# Designing an antibody Fv against a GyrI-like protein

Our target was a GyrI-like small molecule binding domain-containing protein from Comamonadaceae.

Target sequence: MGRPPAKSVPMACLTIGHYDYLMPAAKAIKVAELMQDAFNCTRSFGDHDYVYEVQPEQPRVSFSLVRPNQVRMPDAEPTRQPAKPRLLK

Starting Fv, numbered sequentially along each chain: VH: EVQLVESGGGVVQPGRSLRLSCAASGFTFSDYGIHWVRQAPGKGLEWVAVIMYDEDDKYYADSVKGRFTISRDNSKSTLYLQMNNLRAEDTAVYYCARLGYPDSFTLSELSRRSAYWGQGTLVTVSS VL: QSVLTQPPSVSAAPGQKVTISCSGSSSIFDSAGISWYQQLPGTAPKLLIYDNNKRASGIPDRFSGSKSGTSATLGITGLQTGDEADYYCGTLDYDNMSAVFGGGTKLTVL

Backbone model:
């Protein structure tokens, strides 16, 4: 008995700053492309408004393709258990 | 300097097999997916196959699926294309190419995102 | 038909400017940056532009690229007879882990 072929979407790990995001590779590469036009900046409050100082370093962005066998899904949600009934004496 | 050099082309009869090689130098070969692209005489570029840095991660154009096998030997920085059951429509110059991004990169590595092509090797399938 | 659509030919006189268009679906244009390749007669393709608008090393600034929506454009100014070639747009398709190319545009310099 044959099984239908499993459809897999290629996945990637996209790192922005210190956080990792697992997502479809096509979307990850698009975000990385968009980040090429981004500036690091710092925000401070001036006399009447915020000032955004552009920093010289590029944003920290990393991309890595991820194989399906490298992914572990979380366990199923735990089942809520009812409180133990109180009994009299 | 990045270089890609194809070899193994020739004239073969329909139904026969041929194995192409592509020798790579000037970059960390194991970091990149490497592509085969072909061009029939007088026609445009047609993508054929890619193998990613993971040697088991391979993709093929529908026109060659089941007949062609891409492989790589990272210790020799060499890409291969095994072409079985060749047909007249497989006649083309076959290019090995590093296209676009490596399989893993950081944004600061912009130079690793360039593309490079070999000079090609001609495969002619005729009786 | 090619996944990316290019005009089959364009022409202009030496010294003039020409543009070559490349269009496709949003899924293709949203995947990776657009590259442009020059193929002189009898030679391998050579990268001109990558990531939509970045010139490859050694490419003069009279070659330029841009992308807007589902359309990309290669611009060539100061045309020279040596620019006569076929020009291809291309990109990576991360949904199908493949590369896609336009059908090519033959540039004639008259």
């Amino acid at each position: 008995m044959g099984r239908p072929p499993a459809k897999s979407v290629p996945m990637a790990c996209l790192t922005i700053g210190h956080y990792d995001y697992l997502m479809p590779a096509a979307k990850a590469i698009k975000v990385a492309e968009l980040m090429q036009d981004a500036f690091n900046c710092t925000r401070s409050f001036g006399d009447h408004d915020y000032v955004y100082e552009v920093q010289p370093e590029q944003p920290r962005v990393s991309f890595s393709l991820v194989r399906p066998n490298q992914v572990r899904m979380p366990d199923a949600e735990p089942t809520r258990q009812p409180a133990k009934p109180r009994l009299l004496k | 300097e990045v270089q890609l050099v194809e070899s193994g082309g020739g004239v073969v009869q329909p139904g026969r097999s041929l194995r192409l090689s592509c020798a790579a130098s000037g970059f960390t070969f194991s970091d990149y997916g490497i592509h085969w692209v072909r061009q029939a005489p007088g026609k445009g570029l047609e993508w054929v196959a890619v193998i990613m840095y993971d040697e088991d991660d391979k993709y093929y154009a529908d026109s060659v699926k089941g007949r062609f096998t891409i492989s790589r030997d990272n210790s020799k920085s060499t890409l291969y294309l095994q072409m079985n059951n060749l047909r007249a429509e497989d006649t083309a110059v076959y290019y090995c190419a590093r296209l676009g991004y490596p399989d893993s990169f950081t944004l600061s590595e912009l130079s690793r995102r360039s593309a490079y092509w070999g000079q090609g090797t001609l495969v002619t399938v005729s009786s | 038909q090619s996944v990316l659509t290019q005009p089959p030919s364009v022409s202009a006189a030496p010294g003039q400017k020409v543009t070559i268009s490349c269009s496709g679906s949003s899924s293709i244009f949203d995947s990776a940056g657009i590259s442009w390749y020059q193929q002189l007669p009898g030679t391998a393709p050579k990268l001109l532009i990558y990531d939509n608008n970045k010139r490859a090393s050694g490419i003069p600034d009279r070659f330029s690229g841009s992308k807007s929506g589902t359309s990309a454009t290669l611009g060539i100014t100061g045309l020279q007879t040596g620019d006569e070639a076929d020009y291809y747009c291309g990109t990576l398709d991360y949904d199908n882990m493949s590369a896609v190319f336009g059908g090519g545009t033959k540039l004639t310099v008259l």

All structures and binding effects here are computed estimates, and none has been tested experimentally.

## Candidate 1

We began with heavy F105S, L107S and N-for-Ser substitution S108N in CDR-H3, plus light Y94F in CDR-L3. The starting design had no reliable placement on the target, so the old residues had no contacts we could assign.

This candidate was a poorer predicted binder, and its placement was also uncertain. Trading two large hydrophobic side chains for serines may have removed useful binding surface. The starting design remained the current lead.

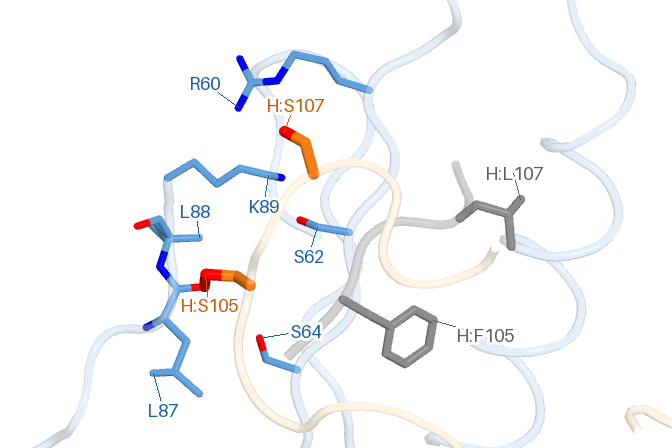
Heavy F105S and L107S near target Arg60, Ser62, Ser64 and Leu87 to Lys89, with the old binder overlaid on the new pose, old side chains gray, new ones orange and target residues blue. The close-ups each come from a single predicted structure, whose polar contacts are dashed; the description keeps to bonds found in a majority of the models.

## Candidate 2

Next came light N96W, at a CDR-L3 asparagine with no established partner.

Predicted binding was essentially unchanged, and the mutation was set aside. The tryptophan did lie against target Arg3, Pro4 and Pro5. Aromatic rings often stack well on proline, but here that brought no clear benefit.

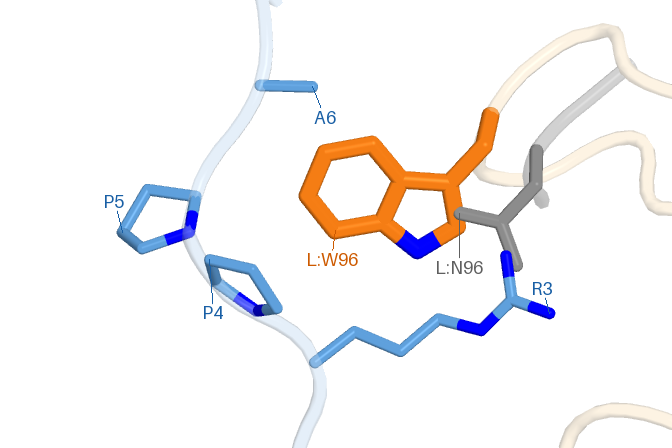
Light N96W beside target Arg3, Pro4, Pro5 and Ala6.

## Candidate 3

Heavy D103A removed a negative charge from CDR-H3, where the aspartate's contacts were unknown.

The change was expected neither to help nor to hurt, and we stayed with the starting design. The model still offered no dependable binding geometry.

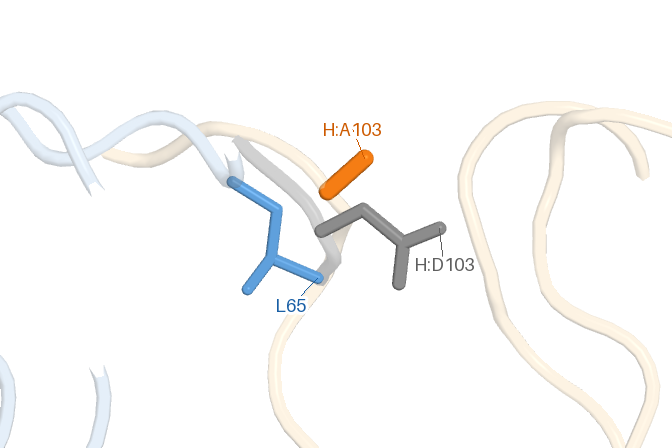
Heavy D103A near target Leu65.

## Candidate 4

Here heavy S104Y, F105N and R113S were combined with light G33N in CDR-L1. None of the old residues had a known partner.

The set was predicted to destabilize the complex and was dropped. With the placement unresolved, contacts could not tell us why, although this was again a candidate without heavy Phe105.

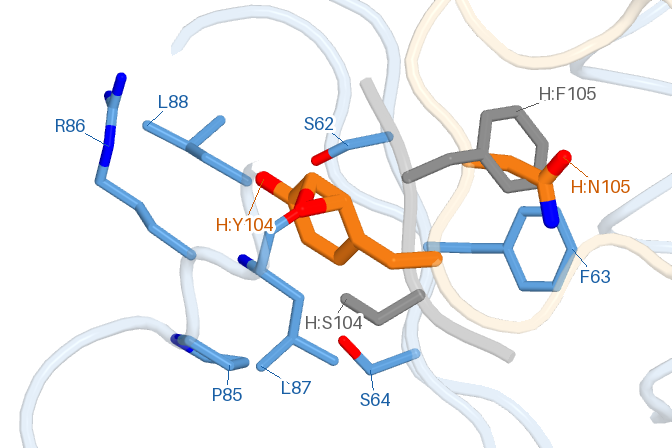
Heavy F105N and S104Y near target Ser62 to Ser64 and Pro85 to Leu88.

## Candidate 5

Heavy D103Q and F105Q put glutamines into CDR-H3, while light K54L and D95F made CDR-L2 and CDR-L3 more hydrophobic. The original contacts were undefined.

We got a poorer predicted binder, still without a convincing pose, and discarded it. Suspicion of polar replacements for heavy Phe105 grew, but other mutations had always come along.

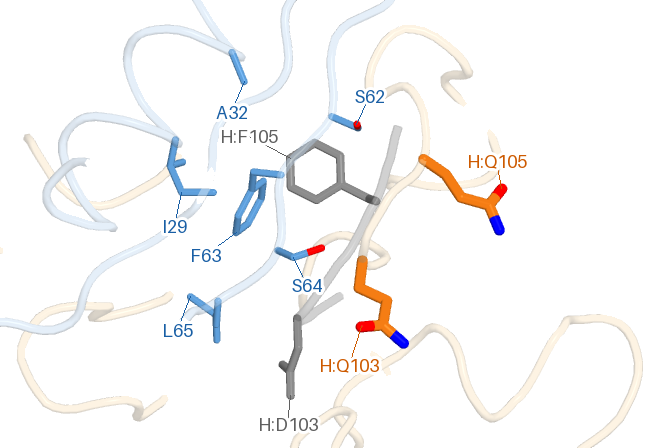
Heavy F105Q and D103Q near target Ile29, Ala32 and Ser62 to Leu65.

## Candidate 6

This candidate paired heavy D54G in CDR-H2 with light D30Y, S31R and Y94I, all at positions without assignable contacts.

The mutations were expected to hurt and were not kept. No trustworthy interface emerged to explain the result. They did shift the binder's charge in the positive direction, which might suit this lysine- and arginine-rich target poorly.

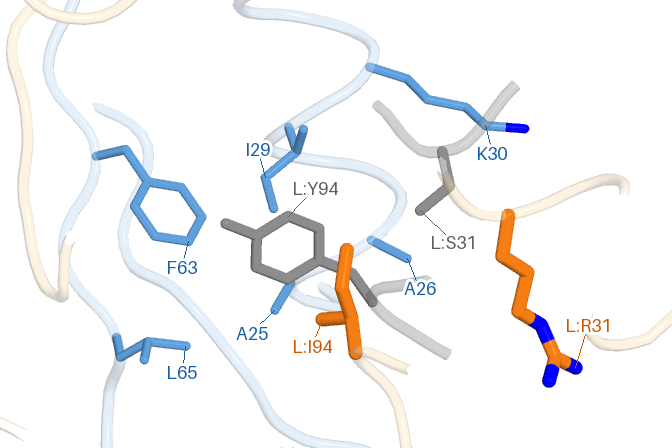
Light Y94I and S31R near target Ala25, Ala26, Ile29, Lys30, Phe63 and Leu65.

## Candidate 7

We then looked at heavy S104G and R113T with light D30S and K54R. Again, we could not say what the old side chains touched.

Predicted binding stayed about level, so the current lead stood. The way the Fv sat on the target remained unclear.

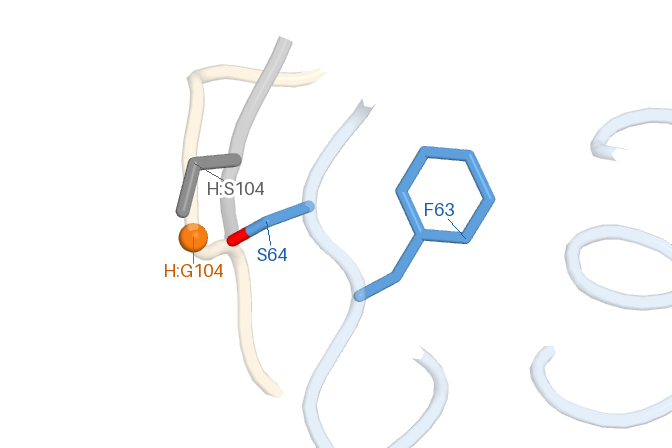
Heavy S104G beside target Phe63 and Ser64.

## Candidate 8

Heavy S104E and L110I came with light D30I and D51T, replacing residues whose partners were undetermined.

Together they made no appreciable difference to predicted stability and were left behind. Heavy Glu104 rested on target Ser64, heavy Ile110 and light Thr51 grazed target Gln36, and light Ile30 brushed target Lys30. These mostly glancing contacts perhaps buried too little surface to matter.

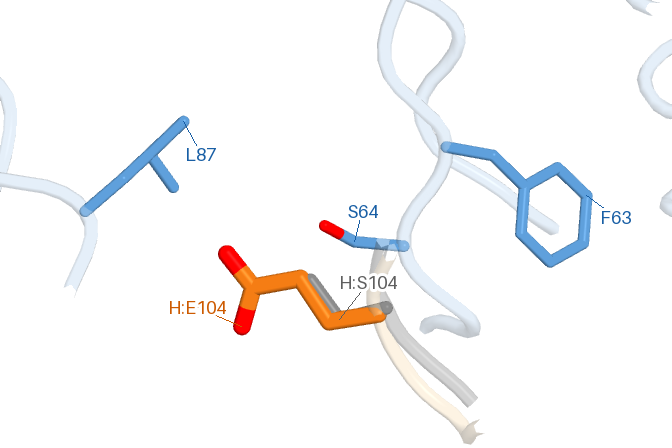
Heavy S104E near target Phe63, Ser64 and Leu87.

## Candidate 9

Heavy D103R, S104Q, F105G and R113Q all fell in CDR-H3, whose contacts in the current lead were still unknown.

The combination was expected to hurt, and it was rejected. Its pose was uncertain, but glycine at heavy 105 removed the ring and probably loosened the loop, either of which could have been costly.

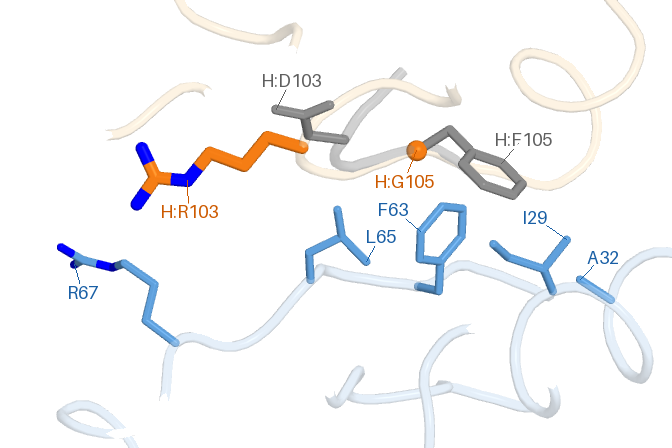
Heavy F105G and D103R near target Ile29, Ala32, Phe63, Leu65 and Arg67.

## Candidate 10

Light A32P introduced proline into CDR-L1, in place of an alanine with no defined contact.

This mutation was predicted to stabilize the complex, and the candidate became the current lead. We now had an interface to read. The proline itself only skimmed Ile29 and Glu33 on a target helix, so direct contact seems an insufficient explanation. Proline restricts the backbone, and it may have held CDR-L1 in a shape suited to that helix.

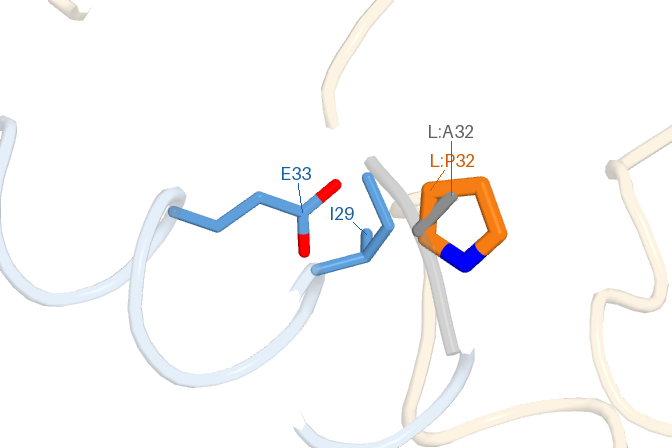
Light A32P beside target Ile29 and Glu33.

## Candidate 11

Light D95N neutralized a CDR-L3 aspartate that made slight contact with target Pro10 and Ala26.

The predicted effect was negligible, and the mutation was not adopted. Asparagine kept the same faint contacts, suggesting that charge mattered little beside these uncharged residues.

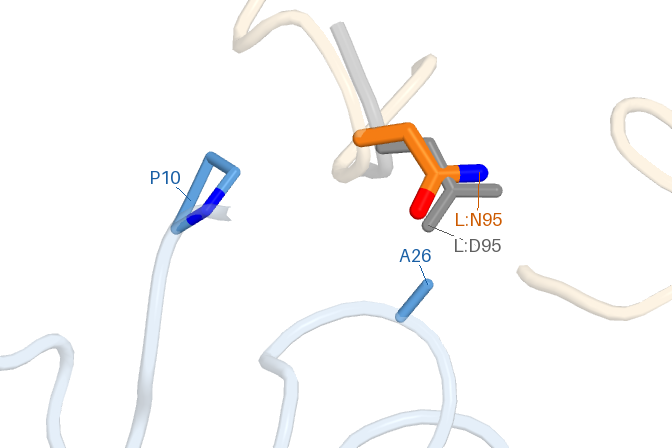
Light D95N near target Pro10 and Ala26.

## Candidate 12

Now we had heavy D103S and L107F with light D30G and S31F. Heavy Asp103 lay against target Leu65, and their backbones were hydrogen-bonded. Heavy Leu107 nestled among target Met35, Gln36, Pro59 and Val61, with a backbone bond to that valine. Both light residues touched target Lys30, Asp30 through a salt bridge and Ser31 through a hydrogen bond to its backbone.

The result was a poorer predicted binder, which we dropped. The well-defined pose disappeared. Phenylalanine may have been too bulky for the leucine's niche, and the polar links to target Lys30 were sacrificed too, so the blame could not be placed.

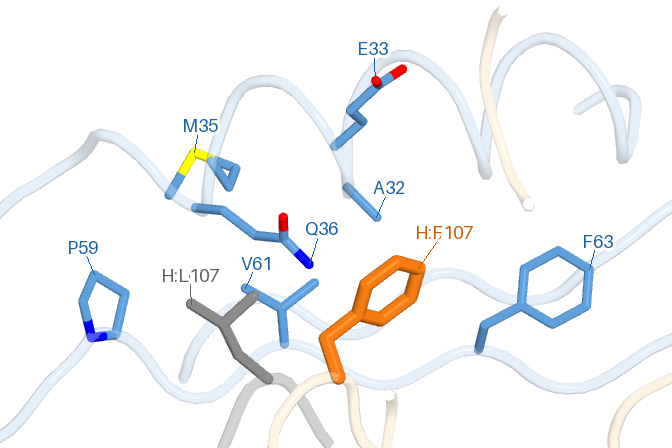
Heavy L107F among target Ala32, Glu33, Met35, Gln36, Pro59, Val61 and Phe63.

## Candidate 13

Heavy F105L and S111G were joined by light S31D and G33S. Heavy Phe105 sat against target Ile29, Ala32 and Phe63, pairing its backbone with the last, while heavy Ser111 had no consistent partner. Light Ser31 engaged target Lys30, and the backbone of light Gly33 hydrogen-bonded to target Glu33.

This set was predicted to destabilize the complex severely and was discarded. The Fv could no longer be placed reliably. Leucine may have underfilled the space between target helix and strand, or a side chain at light 33 may have disturbed the close backbone approach.

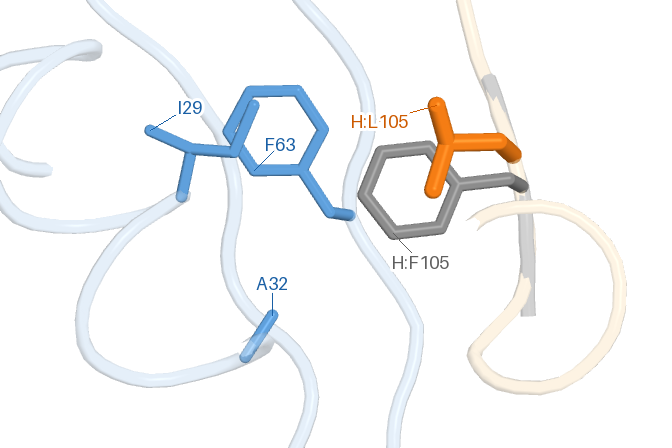
Heavy F105L near target Ile29, Ala32 and Phe63.

## Candidate 14

This one combined heavy S111K and R113Y with light D51N and N96W. Neither heavy residue had a lasting target contact. Light Asp51, in CDR-L2, sat near the like-charged target Glu33, and light Asn96 just reached target Lys7.

It was a better predicted binder and took over as the current lead. Light Asn51 now lay against target Glu33 and hydrogen-bonded to its backbone and to target Gln36. Heavy Lys111 also met that glutamine, light Trp96 leaned on target Lys7, and heavy Tyr113 stayed unengaged.

Elsewhere, heavy Tyr101 and Leu110 gained packing against target Glu33 and Ala32, respectively. Heavy Tyr53 exchanged a hydrogen bond to target Leu65 for packing, heavy Asp103 stopped packing there, and heavy Asp54 lost a salt bridge to target Arg67. Replacing repulsion with hydrogen bonds is a plausible source of the gain, though D51N was never tested alone.

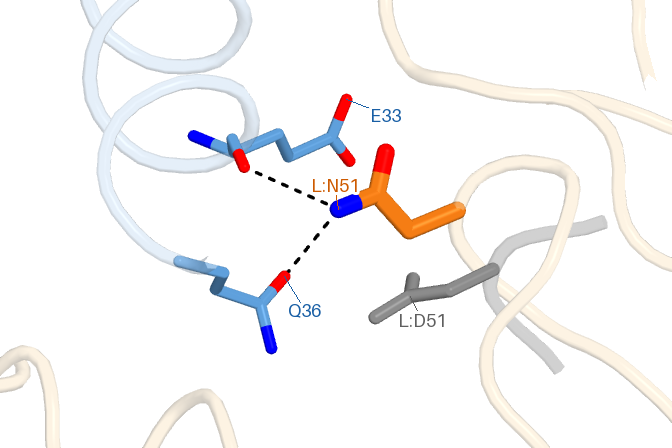
Light D51N beside target Glu33 and Gln36.

## Candidate 15

We returned to heavy D103A. The aspartate's only contact was now its backbone hydrogen bond with target Leu65.

This time the mutation was expected to help, and it entered the current lead. Alanine kept the backbone bond, the pose shifted, and light Tyr50 gained a hydrogen bond to target Gln36. An unpaired charge beside a leucine may have been a burden. The same mutation had been neutral in the starting design, so its value apparently depended on the surrounding interface.

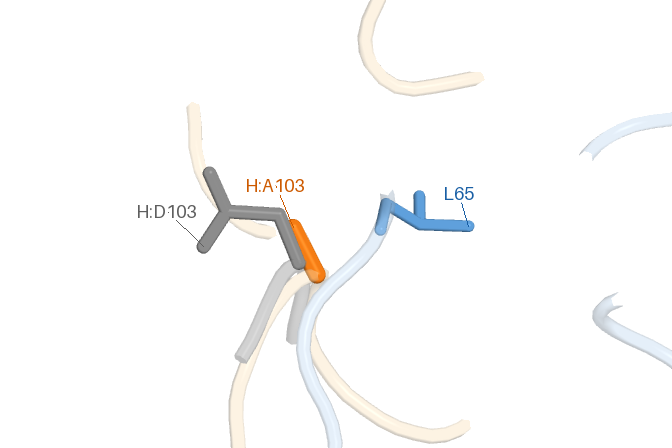
Heavy D103A beside target Leu65.

## Candidate 16

Light V100I added a methylene group to a CDR-L3 valine that had no regular contact with the target.

The mutation was predicted to destabilize the complex, so valine stayed. Isoleucine only grazed target Arg3, while the bond between light Tyr50 and target Gln36 vanished. The extra bulk may have nudged the loops, though the contacts do not establish that.

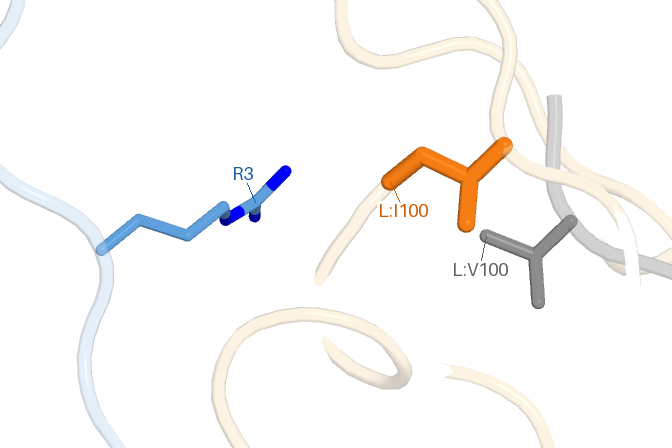
Light V100I near target Arg3.

## Candidate 17

Light A56P placed a proline in CDR-L2, where the alanine had no persistent target contact.

Predicted binding hardly moved, and the current lead was retained. Proline found no partner either, so any stiffening was probably too remote to matter.

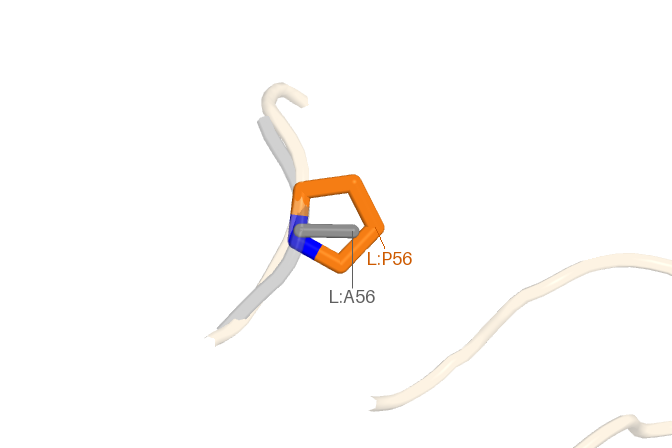
Light A56P, with no target residue close enough to be drawn.

## Candidate 18

Heavy E55G in CDR-H2 was combined with light S31V, L92V and D95N. Light Asp95 brushed target Ala26, while the other old residues, by now including light Ser31, lacked stable contacts.

The set was expected to help, and this candidate became the current lead. Light Val31 lightly touched target Lys30, light Asn95 skimmed target Val9 and Ala26, and heavy Gly55 and light Val92 stayed unengaged. The bond from light Tyr50 to target Gln36 was lost, so it was evidently dispensable. These small changes do not explain the gain, and D95N alone had been neutral earlier.

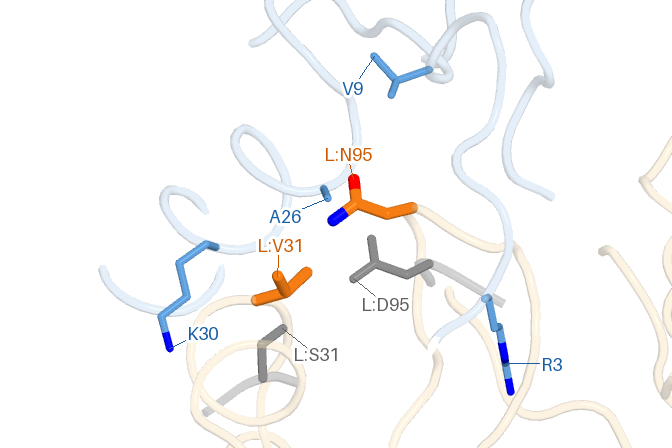
Light D95N and S31V near target Arg3, Val9, Ala26 and Lys30.

## The resulting design

Candidate 18 was the best overall, a far better predicted binder than the start, with a confidently modeled interface. It carried heavy E55G, D103A, S111K and R113Y, and light S31V, A32P, D51N, L92V, D95N and N96W.

Final sequence: VH: EVQLVESGGGVVQPGRSLRLSCAASGFTFSDYGIHWVRQAPGKGLEWVAVIMYDGDDKYYADSVKGRFTISRDNSKSTLYLQMNNLRAEDTAVYYCARLGYPASFTLSELKRYSAYWGQGTLVTVSS VL: QSVLTQPPSVSAAPGQKVTISCSGSSSIFDVPGISWYQQLPGTAPKLLIYNNNKRASGIPDRFSGSKSGTSATLGITGLQTGDEADYYCGTVDYNWMSAVFGGGTKLTVL

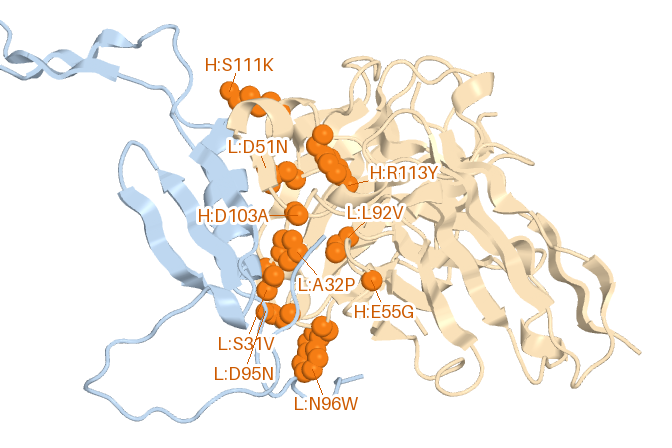
The whole final complex, with the target pale blue, the binder pale orange and side chains that differ from the start shown as orange spheres.

## What the predictions favored

The predictions favored a CDR-H3 that paired with the target's strand, through backbone bonds from heavy Ala103, Phe105 and Leu107 to target Leu65, Phe63 and Val61, respectively. Heavy 103 did well with a small, uncharged side chain. Heavy 105 suited an aromatic ring against target Ala32 and Phe63, and heavy 107 a leucine among target Met35, Gln36, Pro59 and Val61. Every candidate replacing either fared worse, although always with other mutations present.

Along the target's helix, the models favored proline at light 32, glycine at light 33 and a neutral hydrogen-bonding asparagine at light 51, near target Glu33. Heavy Tyr101, heavy Leu110 and light Tyr94 covered the helix with bulky side chains.

Around the edges, heavy Tyr53 hydrogen-bonded to target Arg67, heavy Lys111 to target Gln58, and light Lys54 formed a salt bridge with target Asp37. Light Trp96, Met97 and Ser98 held the target's proline-rich N-terminal segment, though the tryptophan alone had brought no gain.

The predictions argued against replacing heavy Phe105 or Leu107 and against enlarging light Val100. They also suggested avoiding acidic side chains at heavy 103 and light 51. One like-charge pair remained, light framework Lys67 near target Lys30, and the effect of relieving it was untested.